# Shaping an antibody Fv against a hemerythrin domain-containing protein

The starting design is an antibody Fv that sits on a mostly helical surface of a hemerythrin domain-containing protein from Mycolicibacterium. Every structure and binding outcome here comes from computation, and none from experiment.

Target sequence: MPLLRDYIAEHERAVDHGREAVRALDRGELDAARQLVAAMFEELRSHWQGEENGLFAVMHDDDLYAEHIDPLVAEHRELAAFLEVVDLSDPDDQKRLRAEIEELYMHIAKEEDGLFPAALTALDGADWDAAMAGWQAAHPGREMIR

Starting design: VH: EVKLLESGPGLVQPSQTLSLTCTVSGFSLTSFIVSWVRQPPGKGLEWIAAIWSDGDTYYNSALKSRLSINRDTSKSQVFLKMNSLQTEDTAIYFCTRSRKYSPPYYWGPGTMVTVSS VL: DIQMTQSPPSLSASLGDKVTITCQASQDIKEYLAWYQQKPGKAPRQLIRYVTILKLGTPSRFSGSGSGRDFSFSISNVASEDIASYYCLQWYSPWTFGAGTKLEIK

Predicted starting complex, target first:
Amino acid sequence: MPLLRDYIAEHERAVDHGREAVRALDRGELDAARQLVAAMFEELRSHWQGEENGLFAVMHDDDLYAEHIDPLVAEHRELAAFLEVVDLSDPDDQKRLRAEIEELYMHIAKEEDGLFPAALTALDGADWDAAMAGWQAAHPGREMIR
Amino acid sequence: EVKLLESGPGLVQPSQTLSLTCTVSGFSLTSFIVSWVRQPPGKGLEWIAAIWSDGDTYYNSALKSRLSINRDTSKSQVFLKMNSLQTEDTAIYFCTRSRKYSPPYYWGPGTMVTVSS
Amino acid sequence: DIQMTQSPPSLSASLGDKVTITCQASQDIKEYLAWYQQKPGKAPRQLIRYVTILKLGTPSRFSGSGSGRDFSFSISNVASEDIASYYCLQWYSPWTFGAGTKLEIK
């Protein structure tokens, strides 16, 4: 499904930036780590908007899926709140960043291994059209992966 | 189909106790939060109490001493009691459903309560 | 308790205008902020949750923004069916609503 391939590619890019940021911290390269965290956050912002107003919005009217979607959105907001104010010169923030990136792996697994397979079973063509429109609104001028 | 419906006495006198019932259908009270929200005529919305899926109760701090929320899960009913009514308690009373990580979407139509001697 | 200061209390617009309503929280509520529309004699209708997430069926001319303590809600291309009162809700802690904004079309 094209939309899900875009979400997965967005996940992979965000995780790659996060992993590289941790490696930069391990080497004491704070400026590189800051740039990588900023790149991760920029990718995550548009990704979250594309999920929340795309696939999540379409599935949220069903109580079965809303029960799983609501905690995922709460996790988006918690990570966003941290990344808005993160100070990598603070060792506590470095430690928290490492923990948050580990939480991001688990967050992504809930989506890719749980919610996305459920969407493939539950949604019809009109539902996918609405979800794709929501993704496109969050990524103006970008084309979906075929 | 999710529905909530409030019922109550309509007219009550000051100093009396208000008893309201929210009857729900299409979901289990053990899986959702039910809240009461009131609106005095021509005024804004005020949250007053909630009962959570596990049965824990929460109250608006300004009203807490006069409030009690309970439920009967087998009858799909949530109950609100408010003691020592005054004329400023005159309002439409709504019940509404939510989740821990989601604000309310489903509301009842509301029931008018008038506190007048 | 968290206070929500909503402004303006009333608003008069022409059809096609863009209007903006603000809510300010007395403390950081992160993004636990929703917007509701209420027409006379009706229950509130959820338009937006988490600042920016439109409820399915909400027209795209409605939008929200903000974070922390300062939040905005906008209607672009105001239509006659938008005549209503609008409320913010914080749900970071025990709920508090803004005082509301009454939108009228002139």

The prefixes H: and L: mark the binder's heavy and light chains, and residues without a prefix belong to the target. Numbering is sequential along each chain and follows no antibody scheme.

The heavy chain faces an acidic stretch. In CDR-H3, H:R97 forms a salt bridge with D63, while H:R99 pairs with D63 and D70. H:Y101 and H:S102 also lie against D70, and H:F32 of CDR-H1 rests on D63.

The light chain meets a more mixed surface. In CDR-L2, L:Y50 and L:I53 cover V73, L:L54 makes a backbone hydrogen bond with N53, and L:K55 reaches H60 and D61. The framework residue L:R49 also contacts H60, and L:E31 of CDR-L1 pairs with R77. Each step alters the incumbent, meaning the best design so far, and is compared with it.

## Step 1: H:R99S + L:I53K

H:R99 bridges D63 and D70 and leans on A66, while L:I53 lies against E52 and V73. What happens when the arginine becomes serine and the isoleucine becomes lysine?

The modelled interface deteriorates sharply, and the starting design stays. The variant has no reliable pose, so its contacts are unknown. Serine cannot replace the arginine's charge or reach, and lysine may cover V73 poorly even with acidic E52 nearby. Either change could be responsible.

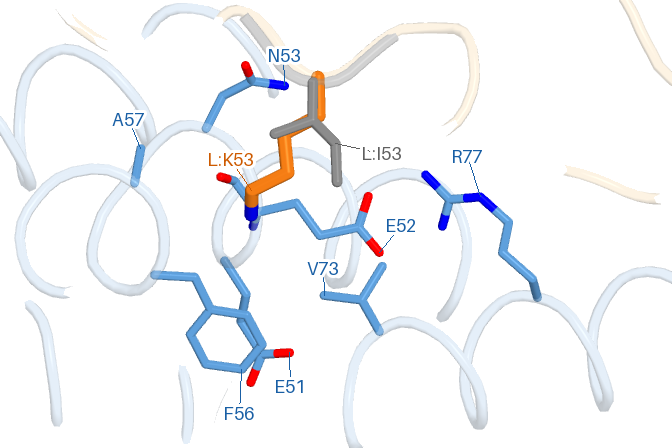
L:I53K is overlaid on the incumbent's pose near E52, N53 and V73, with the old side chain gray, the new one orange and target residues blue. Only one of the repeated predictions is pictured each time, with dashes for its possible hydrogen bonds; only those that persist from model to model count as bonds in the text.

## Step 2: H:R97N

H:R97, at the base of CDR-H3, forms a salt bridge with D63. Can a neutral, polar asparagine do its job?

This variant ranks far lower, and it cannot be placed on the target with confidence. Asparagine is shorter and uncharged, so the likely cost is the pairing with D63, for which H:R99 alone apparently cannot compensate.

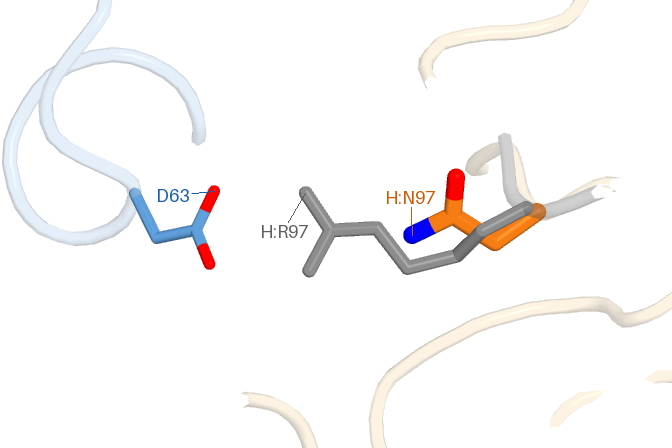
H:R97N is overlaid on the incumbent's pose beside D63.

## Step 3: H:F32L + L:R49L

H:F32 rests on D63, and L:R49 both lies against H60 and hydrogen-bonds to it. How does the design fare with leucine at both positions?

The pair is computed to be strongly unfavorable, and no dependable pose emerges. Leucine offers neither the flat ring of phenylalanine nor the hydrogen-bond donors of arginine. Both losses may matter, but this step cannot separate them.

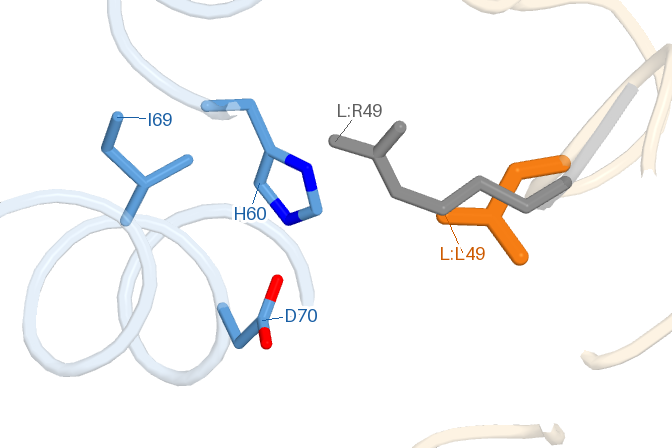
L:R49L is overlaid on the incumbent's pose with H60, I69 and D70.

## Step 4: L:L56D

L:L56, at the end of CDR-L2, only grazes A57, V58 and D61. Does aspartate at such a peripheral position make a difference?

The design ranks far lower and its placement becomes uncertain. One possible reason is that the short side chain holds a negative charge in an awkward spot near D61, or disturbs the loop. The leucine's faint contacts do not explain so large an effect.

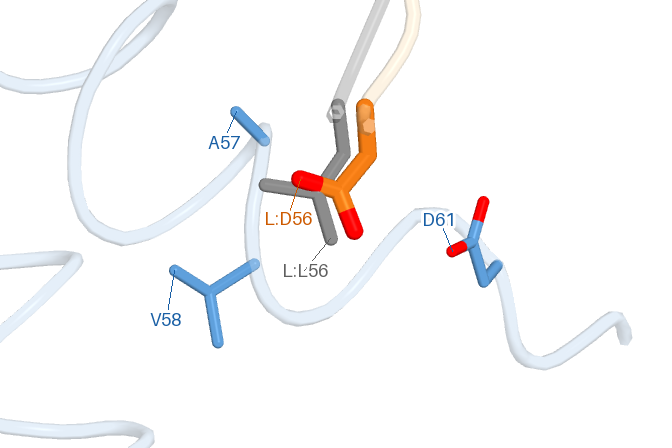
L:L56D is shown with A57, V58 and D61.

## Step 5: H:R97V

The incumbent is still the starting design, with H:R97 paired to D63. What if a compact, hydrophobic valine takes that place?

The modelled interface deteriorates severely, leaving no trustworthy pose. A polar and a nonpolar replacement have now fared alike, which suggests that the position depends on what both lack: length and positive charge.

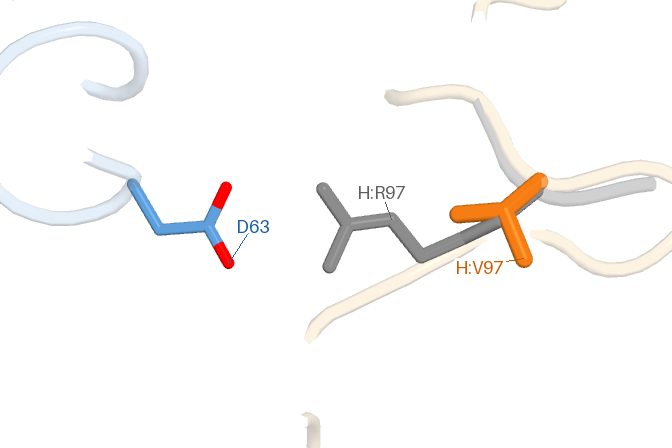
H:R97V is overlaid on the incumbent's pose next to D63.

## Step 6: L:E31G

L:E31 lies against R77 and forms a salt bridge with it. What follows when glycine removes that side chain altogether?

The modelled interface improves, and L:E31G enters the incumbent. The glycine has no stable contact with the target. Elsewhere, H:R99 gains a hydrogen bond to the backbone of D63, while H:F32 leaves D63 and the hydrogen bonds of L:L54 with N53 and L:K55 with H60 disappear.

These contacts do not readily explain the gain. Glycine may give CDR-L1 room or flexibility that lets the whole Fv settle differently. A salt bridge in a model is evidently not always worth keeping.

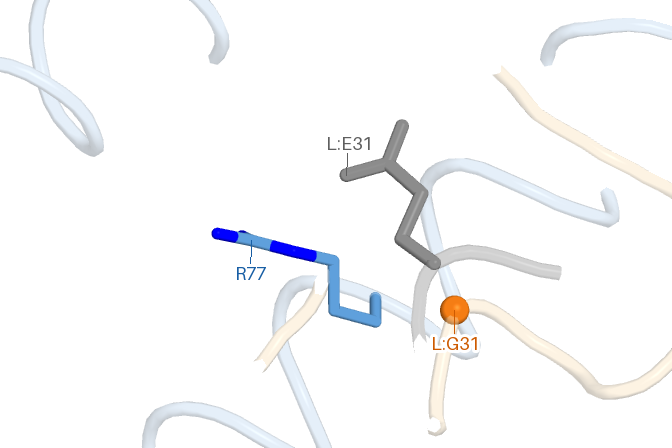
L:E31G is shown beside R77.

## Step 7: H:S102V + L:Y32H

In the new incumbent, H:S102 sits against D70 and hydrogen-bonds to it, while L:Y32 of CDR-L1 brushes A74 and E78. How do valine and histidine, respectively, suit these places?

Together they rank far lower, with no convincing pose. Valine puts a methyl group where a hydroxyl meets a carboxylate, a plausible penalty, though the histidine may contribute too.

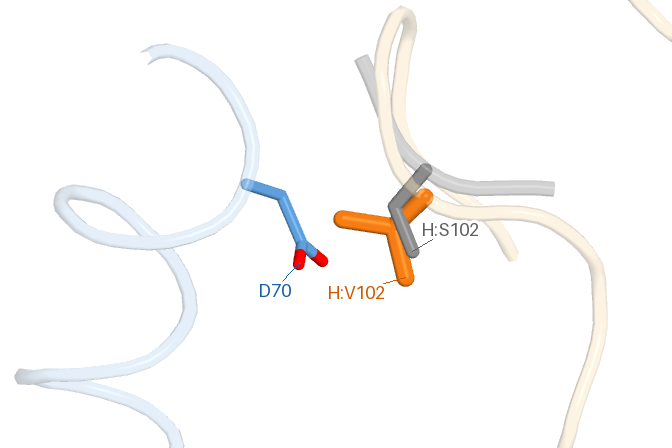
H:S102V is shown next to D70.

## Step 8: H:S102I

Here only the serine that hydrogen-bonds to D70 changes, and L:Y32 stays. Is isoleucine's larger packing surface a good trade for the hydroxyl?

The trade is computed to be highly unfavorable, and the Fv has no well-defined position on the target. A change at H:S102 is therefore enough to do the damage. Branched hydrocarbon probably crowds D70 and shields its charge from water without offering a hydrogen bond, a reading that also fits the valine.

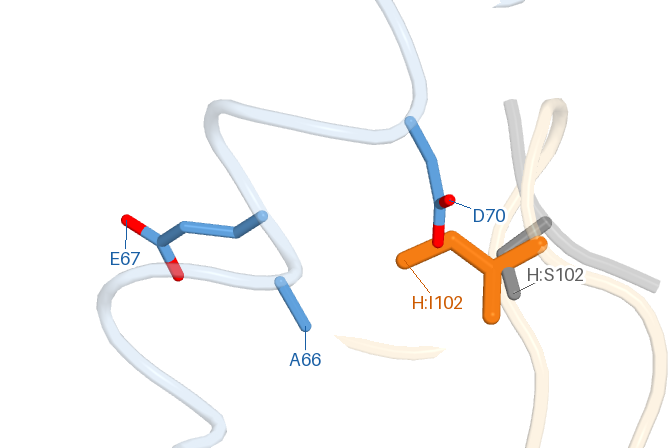
H:S102I is shown with A66, E67 and D70.

## Step 9: L:T52N

L:T52 in CDR-L2 makes a hydrogen bond with R77. What does asparagine do in its place?

The design ranks about level with the incumbent, which keeps its threonine. Asparagine also hydrogen-bonds to R77, so either small polar side chain seems able to fill the role.

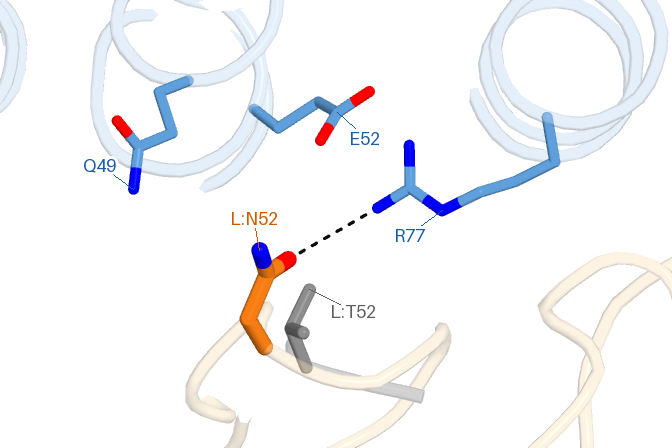
L:T52N is shown among Q49, E52 and R77.

## Step 10: L:K30W

L:K30 in CDR-L1 rests on A81. Does a broad tryptophan ring suit that small nonpolar residue?

The variant ranks lower, and lysine stays. Tryptophan still touches A81 but finds no additional partner. The loss may come from removing a positive charge near E78, or from leaving much of a large ring exposed.

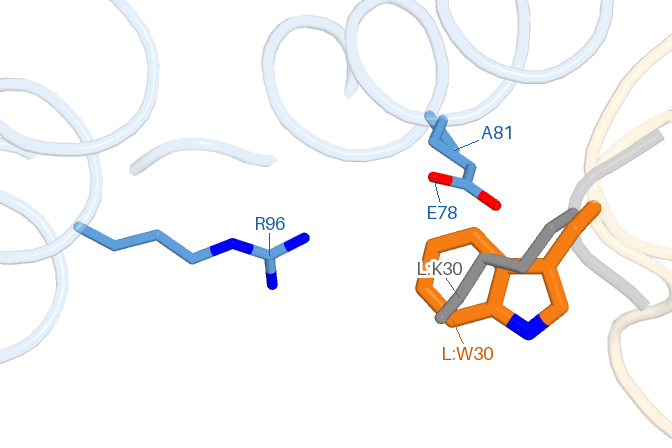
L:K30W is shown with E78, A81 and R96.

## Step 11: H:W52D + L:L56E

H:W52 in CDR-H2 has no lasting contact with the target, while L:L56 now lies against D61. What comes of making both acidic?

The combination is computed to be favorable, and both changes join L:E31G in the incumbent. H:D52 also lacks a stable target contact, and L:E56 only skims D61, so the contacts leave the gain unexplained and neither change can take the credit alone.

Compared with the aspartate of step 4, the longer glutamate may be freer to turn its charge toward solvent. However, the rest of the binder differs too, so the comparison is not a clean one.

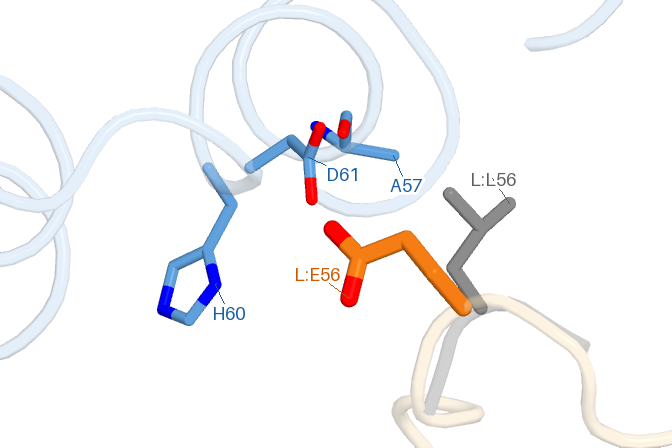
L:L56E is shown with A57, H60 and D61.

## Step 12: L:L54Y

L:L54 in CDR-L2 makes no consistent contact with the target in the incumbent. Does swapping it for tyrosine matter?

The design ranks higher, and L:L54Y is carried forward. The backbone hydrogen bond with N53 returns. Elsewhere, H:F32 regains D63, L:K30 forms a salt bridge with E78, and L:T52 hydrogen-bonds to Q49. In exchange, H:R99 loses a contact with E67, and the hydrogen bonds of H:S102 with D70 and L:Y32 with E78 are gone.

Leucine also makes a backbone bond with N53 in the starting design, so tyrosine probably helps indirectly, by shifting how the loop sits.

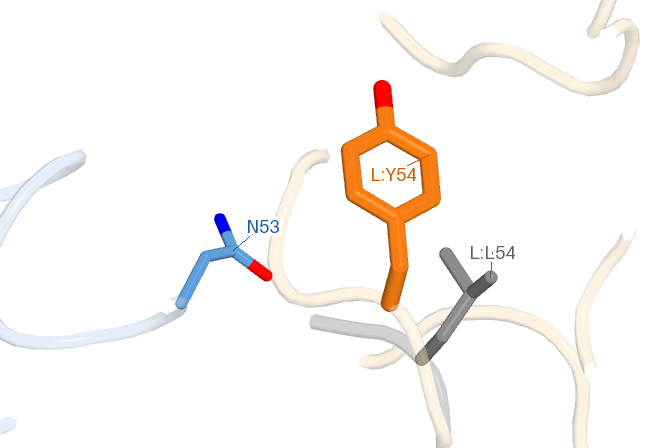
L:L54Y is shown beside N53.

## Step 13: H:R99K + L:Y50Q

H:R99 still spans D63 and D70 over A66. L:Y50 lies on V73 and R77 and makes a backbone hydrogen bond with the latter. Can lysine, which keeps the charge, and glutamine, which can still hydrogen-bond, stand in for them?

The modelled interface deteriorates greatly, and no pose is reliable. Lysine may not span the aspartates as arginine's broad guanidinium group does, and glutamine lacks an aromatic face for packing. Their separate effects are unknown.

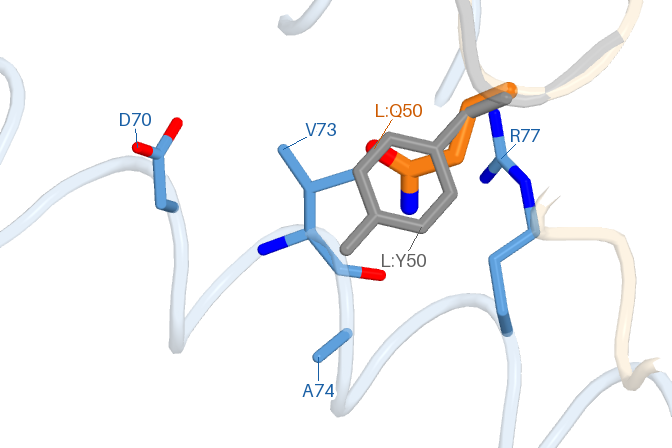
L:Y50Q is overlaid on the incumbent's pose with D70, V73, A74 and R77.

## Step 14: H:Y101R + L:Y54N

H:Y101 covers D70, P71 and A74, and L:Y54 has its backbone bond with N53. What results from another arginine beside D70, together with asparagine in CDR-L2?

The variant ranks far lower and cannot be positioned with any certainty, so the incumbent stands. A ring probably fits P71 and A74 better than a flexible charged chain does, and asparagine may also undo the benefit of L:Y54.

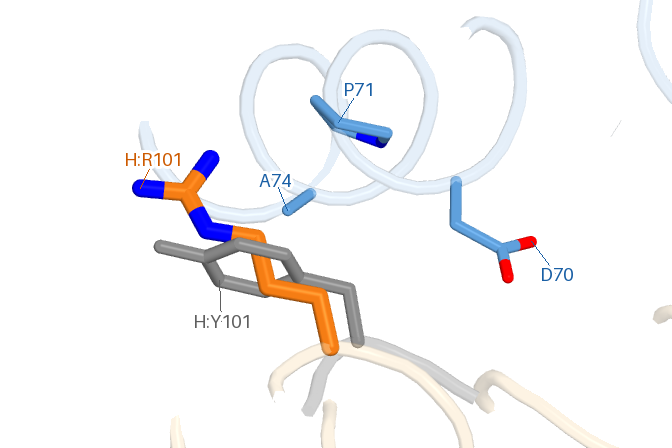
H:Y101R is shown with D70, P71 and A74.

## The design with H:W52D + L:E31G + L:L54Y + L:L56E

The incumbent from step 12 is the best design overall. It ranks far higher than the start, and its interface is predicted with confidence.

Final design: VH: EVKLLESGPGLVQPSQTLSLTCTVSGFSLTSFIVSWVRQPPGKGLEWIAAIDSDGDTYYNSALKSRLSINRDTSKSQVFLKMNSLQTEDTAIYFCTRSRKYSPPYYWGPGTMVTVSS VL: DIQMTQSPPSLSASLGDKVTITCQASQDIKGYLAWYQQKPGKAPRQLIRYVTIYKEGTPSRFSGSGSGRDFSFSISNVASEDIASYYCLQWYSPWTFGAGTKLEIK

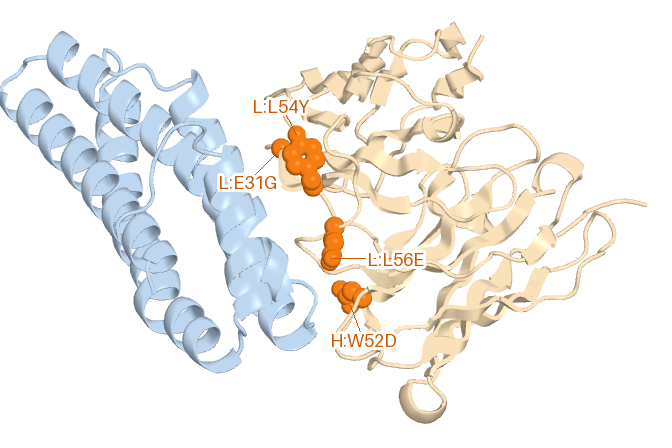
The whole final complex is shown with the target pale blue, the binder pale orange and the side chains that differ from the start as orange spheres.

## What this target wants from a binder

The predictions favor long, positive side chains in CDR-H3 facing D63 and D70. The evidence is clearest for H:R97, where single changes isolate the effect. H:R99 appears important too, though it changes only in pairs. Nearby, the small, polar H:S102 is preferred, even though its hydrogen bond to D70 is absent from the final model.

Around this charged center, the favored design keeps aromatic H:Y101 over P71 and A74, aromatic L:Y50 and aliphatic L:I53 over V73, H:F32 on D63, and L:R49 on H60. Support for these also comes from paired changes. At the rim, the models favor lysine at L:K30 near E78, glycine at L:G31 and tyrosine at L:Y54, and they tolerate L:T52N. H:D52 and L:E56 are supported only together, and L:E56 remains close to the like charge of D61.

The predictions argue against replacing the CDR-H3 arginines or the packing tyrosines, putting branched hydrophobic residues at H:S102, or placing tryptophan at L:K30. They also disfavor L:L56D, at least in the starting design.